Biochemist: The target is a gluconate 2-dehydrogenase subunit 3 family protein: MDRRDFVRQVGLGLIATAVGGGSMLLTPRQARAQDAPFNVLKTDEVALLEAFAEVLLPGAAAAGVAHFIDYHLAQPPPDCLLMLRYLDIPPPYAPFYSSGLGNLEALSQRLYAQDFTGIDAAQRRALVASIVGGQPEGWQGFPAPLFYFALRSDAVDVVYGTEEGFEKLGVPYMAHIAPPSKW

The starting minibinder is: DKEIIKEIIEFMSVILKKEGLKEKAEELIKYFEEGNIEKTLELMEEVAEDLDESARVAFTRYKQAFKVVASQ

Modelled complex:
Amino acid sequence: MDRRDFVRQVGLGLIATAVGGGSMLLTPRQARAQDAPFNVLKTDEVALLEAFAEVLLPGAAAAGVAHFIDYHLAQPPPDCLLMLRYLDIPPPYAPFYSSGLGNLEALSQRLYAQDFTGIDAAQRRALVASIVGGQPEGWQGFPAPLFYFALRSDAVDVVYGTEEGFEKLGVPYMAHIAPPSKW
Amino acid sequence: DKEIIKEIIEFMSVILKKEGLKEKAEELIKYFEEGNIEKTLELMEEVAEDLDESARVAFTRYKQAFKVVASQ
């Protein structure tokens, strides 16, 4: 895939996925609905990421936030078009997510003696609030609020920046095409 | 809601600042805080042209998210 095609496809919110016996260009929502495989994120990381993102923005899991992040993490760093690239986080980018998810799970174990995916909705909200509010005791590496900011921006991007979002506006979903004059 | 749309402005300003367009980021925030949605949108379209290809793609996704949320 040449660079112009890559930029155009990513601007449409499309990701290249290996489903249906071949490579397809799908929205993150479509990729999730078809159970597309992951290239970077492990199964337990996907479950944690989706549960966390769903607290941050309802609908993020079904919108394909995990597939969206996984696709970009699988790209060479110059082609990883996630918010963290603009947050002074040096490549490689996958460790930012894996360490943040590890901290999230460790925090859940410390507070509730259970996996984050095993605690109830109120417990998840309380845990996330402590991340938003500061640095939970025992959290290591990148600051907890930075992990929140990155994941919140990823969730917003997927839920509102996808092809479905453009369809609600009645405008073409093309990053390189001028918007309609009456938008 | 109001918090999400403000956060989208913040996401866009982070990209602009990192890409050396700090004054434009501040102007974007100013128009948004003044409630001048028309100028906010106009500036979003103008500054996208000043970004390199990669940053423009990322910025444009948040620009479209702003339009979706603002239309609700």

Structural biologist: All structures and binding outcomes here are computed predictions, not measurements.

Biochemist: Are binder mutations Phe11 to Val and Glu45 to Phe worth keeping?

Structural biologist: No, predicted binding declines. Phe11, on helix 1, lies against target Met83, Phe149, Arg152, Ser153 and Val156. Valine reaches only the first two, probably leaving that patch underfilled. Phe45, on helix 3, merely grazes target Trp183. The starting design remains the template.

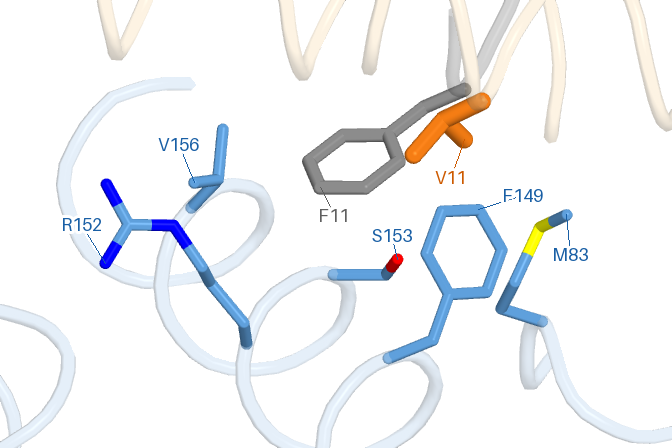
Phe11 to Val beside target Met83, Phe149, Arg152, Ser153 and Val156, with the old side chain gray, the new orange and the target blue. The close-ups each come from a single predicted structure, whose polar contacts are dashed; the text follows the consensus of the predictions, so the two can differ.

Biochemist: Verdict on Ile8 to Phe with Glu45 to Gln?

Structural biologist: Detrimental, by prediction. Phe8 keeps isoleucine's contact with target Val156 and adds Tyr160, while Gln45 brushes target Trp183. These contacts don't explain the decline.

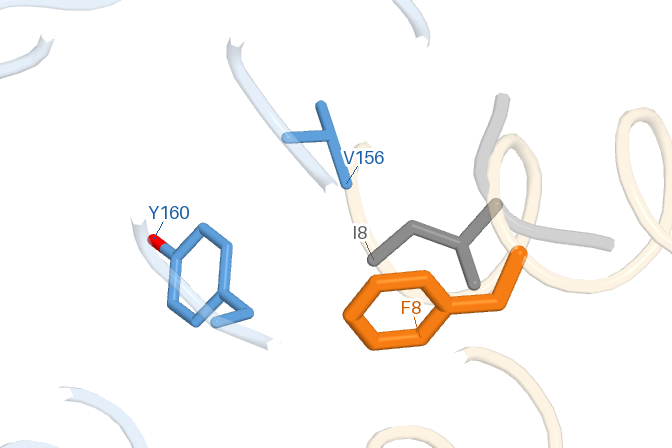
Ile8 to Phe near target Val156 and Tyr160.

Biochemist: What are Ile8 to Tyr and Ile15 to Glu likely to do?

Structural biologist: Likely diminish binding greatly, and no reliable complex emerges. Ile15 rested on target Met83 and Tyr86, where a charge may be costly to bury. Tyrosine could also be too bulky beside target Val156.

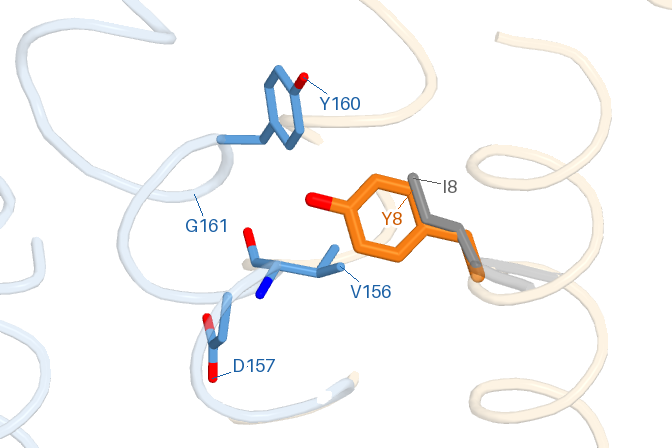
Ile8 to Tyr, overlaid on the template's pose, near target Val156 and Tyr160.

Biochemist: With Val57 to Asn and Ala65 to Trp, do we lose affinity?

Structural biologist: Yes, predicted affinity falls sharply. On helix 4, Val57 nestles against target Val7, Val10 and Leu81, a greasy patch that polar asparagine hardly engages. Trp65 keeps target Tyr160 and adds Gly161, but its bulk may displace neighbors: binder Ile8 and Glu53 lose contacts.

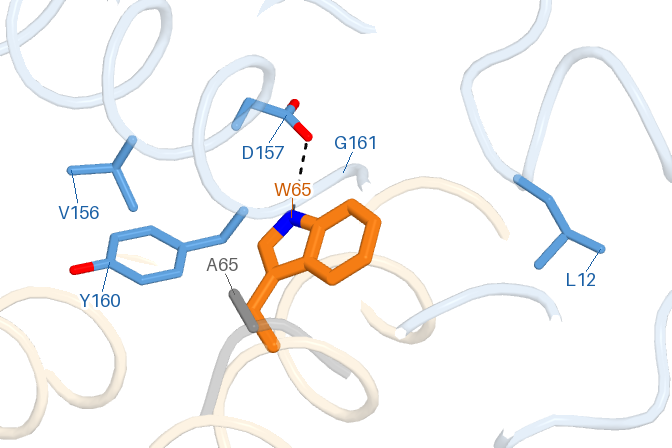
Ala65 to Trp near target Tyr160 and Gly161.

Biochemist: Do Glu10 to Ser and Ser71 to Lys weaken or strengthen binding?

Structural biologist: Neither; the prediction is steady, so the template stays. Both sit at the fringe. Position 10 skims target Phe149 either way, and position 71 gives up only a faint touch on target Leu169.

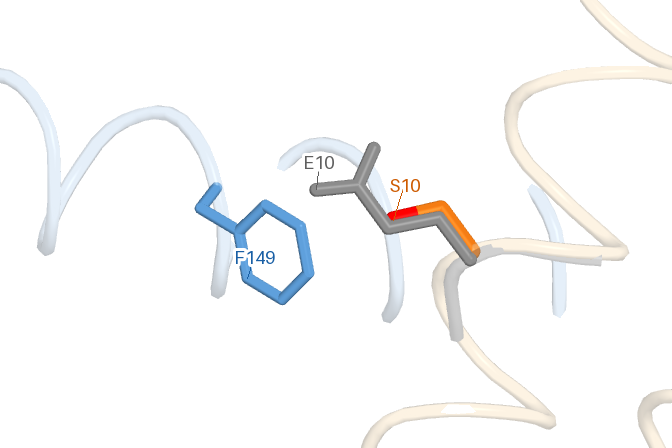
Glu10 to Ser beside target Phe149.

Biochemist: Would Ile4 to Val with Ala55 to Ile be worth adopting?

Structural biologist: No, modelled binding drops. The shorter Val4 trades target Tyr160 for Arg152, while Ile55 meets target Tyr86 as alanine did. Binder Glu53 also loses its salt bridge to target Arg3. Either loss could matter.

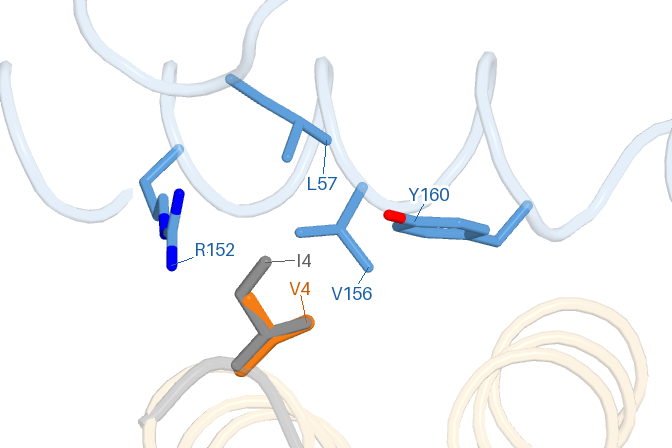
Ile4 to Val near target Arg152 and Tyr160.

Biochemist: Your verdict on Ile4 to Gln and Val14 to Gly?

Structural biologist: Severely detrimental in the prediction, with no trustworthy binding arrangement. Glycine removes the side chain that covered target Met83, Tyr86 and Phe149, and may loosen helix 1. Glutamine makes the partner of target Tyr160 polar.

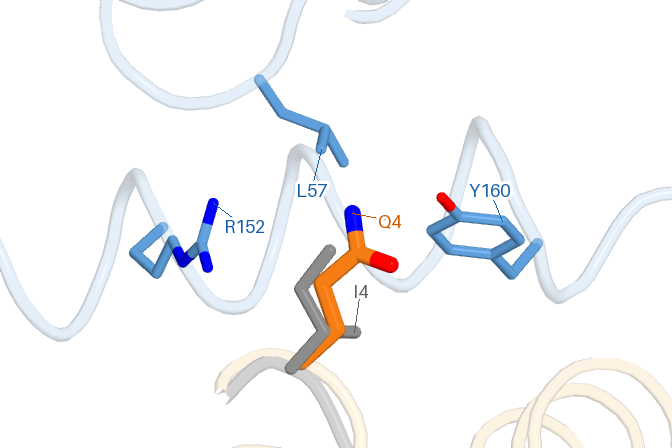
Ile4 to Gln, overlaid on the template's pose, near target Leu57, Arg152 and Tyr160.

Biochemist: What should Ile15 to Phe and Arg61 to Met do to binding?

Structural biologist: Likely diminish it. Arg61 forms a salt bridge with target Asp157 and a hydrogen bond to the target's Leu81 backbone. Methionine still lies against target Phe68 and Asp157 but can make neither polar link. Phe15 keeps target Tyr86 yet loses Met83, so both mutations may contribute.

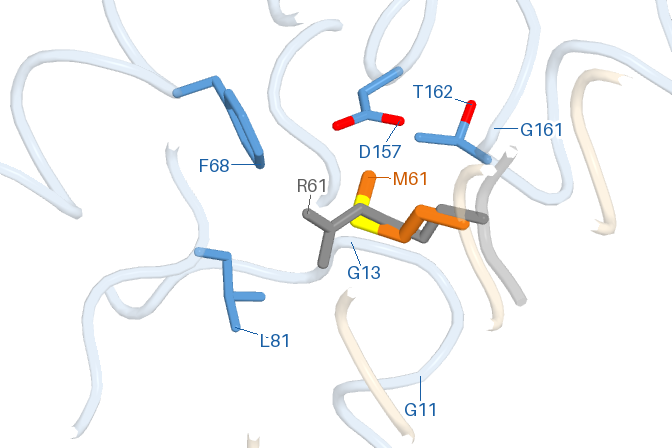
Arg61 to Met near target Phe68, Leu81 and Asp157.

Biochemist: If we make Val14 to Ile and Thr60 to Ser, does affinity suffer?

Structural biologist: No, we gain predicted affinity, and this becomes the template. Ile14 retains target Met83, Tyr86 and Phe149 and also reaches Leu87, plausibly filling that hydrophobic patch better. Ser60 gives up target Ala175 and just skims Gly11. The mutations came together, so neither earns sole credit.

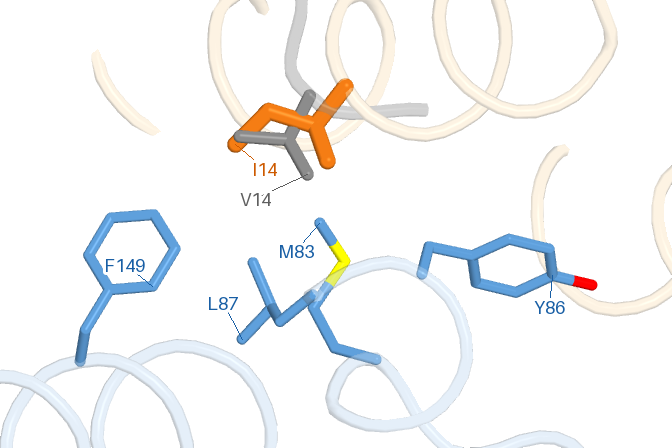
Val14 to Ile among target Met83, Tyr86, Leu87 and Phe149.

Biochemist: Is binding weaker or stronger with Lys18 to Pro and Tyr62 to Phe?

Structural biologist: Much weaker, as modelled, and the placement is uncertain. Lys18 lay on target Tyr86 and paired with Asp88; proline cannot form that salt bridge and tends to break helices. Phe62 lacks the hydroxyl that bonded to the target's Ser153 backbone.

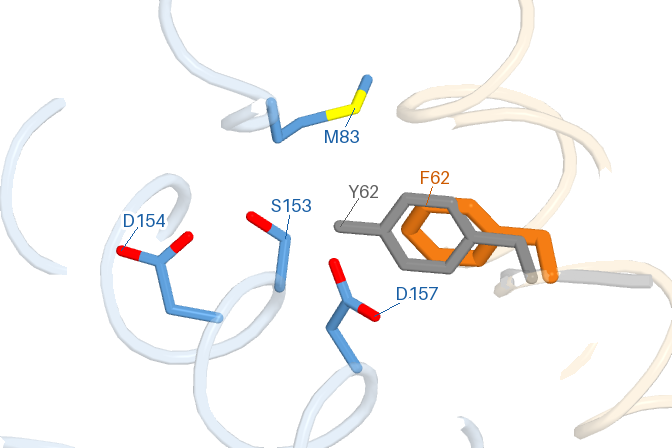
Tyr62 to Phe, overlaid on the template's pose, near target Met83, Ser153 and Asp157.

Biochemist: Are Phe32 to Leu and Gln72 to Phe worth having?

Structural biologist: Not especially; predicted binding barely changes, and they are left out. Position 32, on helix 2, has no lasting target contact either way. The terminal residue loses only a glancing touch on target Tyr160.

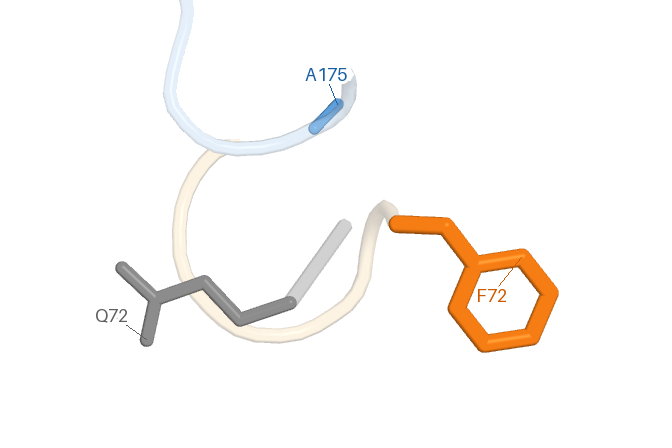
Gln72 to Phe near target Ala175, with the old binder overlaid on the new pose.

Biochemist: And the verdict on Phe32 to His with Glu33 to Thr?

Structural biologist: Neutral in the model, so the template stands. Neither position holds the target before or after. Elsewhere, binder Gln64 and Val68 let go of target Phe166 and Leu169, while other contacts form.

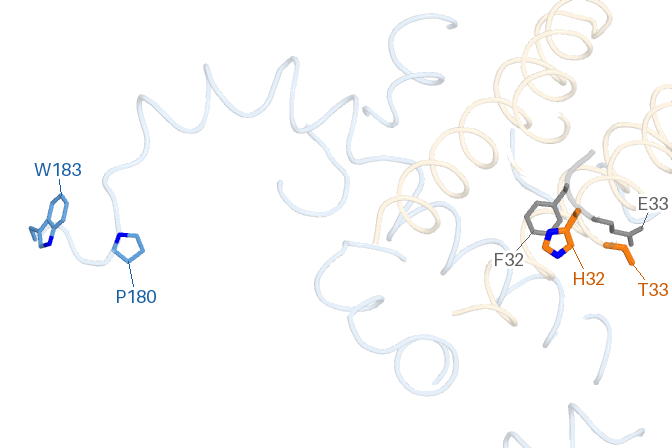
Phe32 to His and Glu33 to Thr, with target Pro180 and Trp183.

Biochemist: What's the likely effect of Phe11 to Ile and Val69 to Leu?

Structural biologist: Binding likely diminishes. Leu69 meets target Tyr160 as valine did, but Ile11 loses target Arg152 and Val156. Valine lost those too, suggesting that this site needs the ring's breadth.

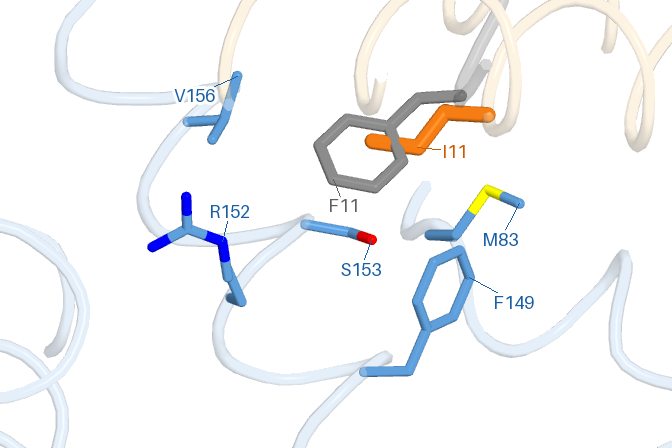
Phe11 to Ile beside target Met83, Phe149, Arg152, Ser153 and Val156.

Biochemist: Do Ile37 to Val and Ala65 to Glu cost us affinity?

Structural biologist: Yes, a great deal, by prediction. Glu65 gains a salt bridge to target Arg152, but the binder shifts. Its Ile4, Ile8 and Phe11 lose target Tyr160, Val156 and Ser153, respectively, and position 37 moves from target Ile177 to Pro179 and Trp183. The lost packing probably outweighs the new ion pair.

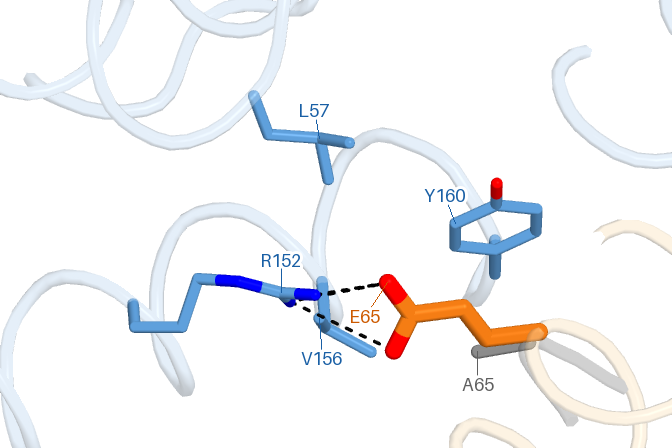
Ala65 to Glu near target Arg152 and Tyr160, with the old binder overlaid on the new pose.

Biochemist: Do Glu45 to Gln and Tyr62 to Phe weaken or strengthen binding?

Structural biologist: They are predicted to strengthen it, and both join the template. Gln45 hydrogen-bonds to the target's Lys182 backbone, where glutamate had no stable partner. Phe62 loses its hydrogen bond but lies against target Met83, Ser153 and Asp157. The binder shifts, adding hydrogen bonds from Ala55 to target Tyr86 and from Arg61 to target Val10.

Neither mutation is isolated. Both appeared in losing rounds, which suggests their partners, Phe8 and Pro18, were the trouble there.

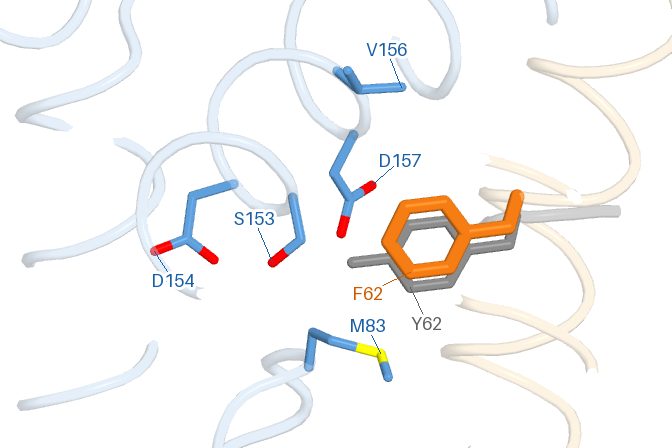
Tyr62 to Phe near target Met83, Ser153 and Asp157.

Biochemist: Which design comes out best overall?

Structural biologist: That one, carrying Ile14, Gln45, Ser60 and Phe62. It has a confidently modelled interface and far better predicted binding than the start: DKEIIKEIIEFMSIILKKEGLKEKAEELIKYFEEGNIEKTLELMQEVAEDLDESARVAFSRFKQAFKVVASQ

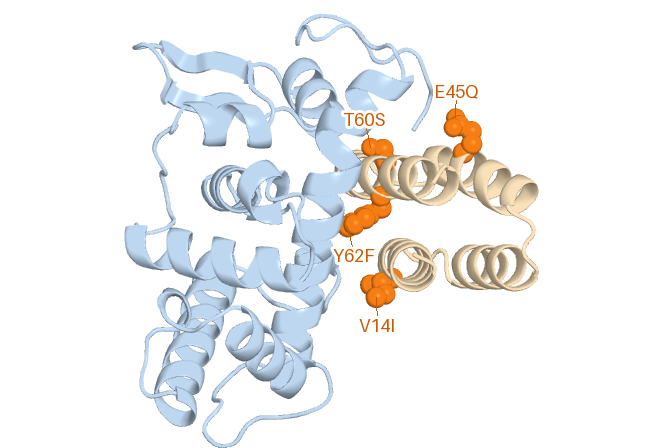
The final complex, with the target pale blue, the binder pale orange and the mutated side chains as orange spheres.

Biochemist: So what does this target want from a binder?

Structural biologist: The predictions favor well-fitted hydrophobic side chains on helices 1 and 4. Binder Phe11, Ile14, Ile15 and Phe62 surround target Met83, while Ile4, Ile8, a small Ala65 and Val69 line target Val156 and Tyr160. Binder Val57 covers target Val7, Val10 and Leu81.

They also favor keeping the salt bridges from binder Glu7, Lys18, Glu53 and Arg61 to target Arg152, Asp88, Arg3 and Asp157, respectively. Binder positions 10, 32, 33, 71 and 72 look tolerant.

Because mutations came in pairs, the cautions are inferences: avoid shrinking Phe11, aromatics at 8, bulk or charge at 65, polar residues in the hydrophobic patches, and glycine or proline in helix 1.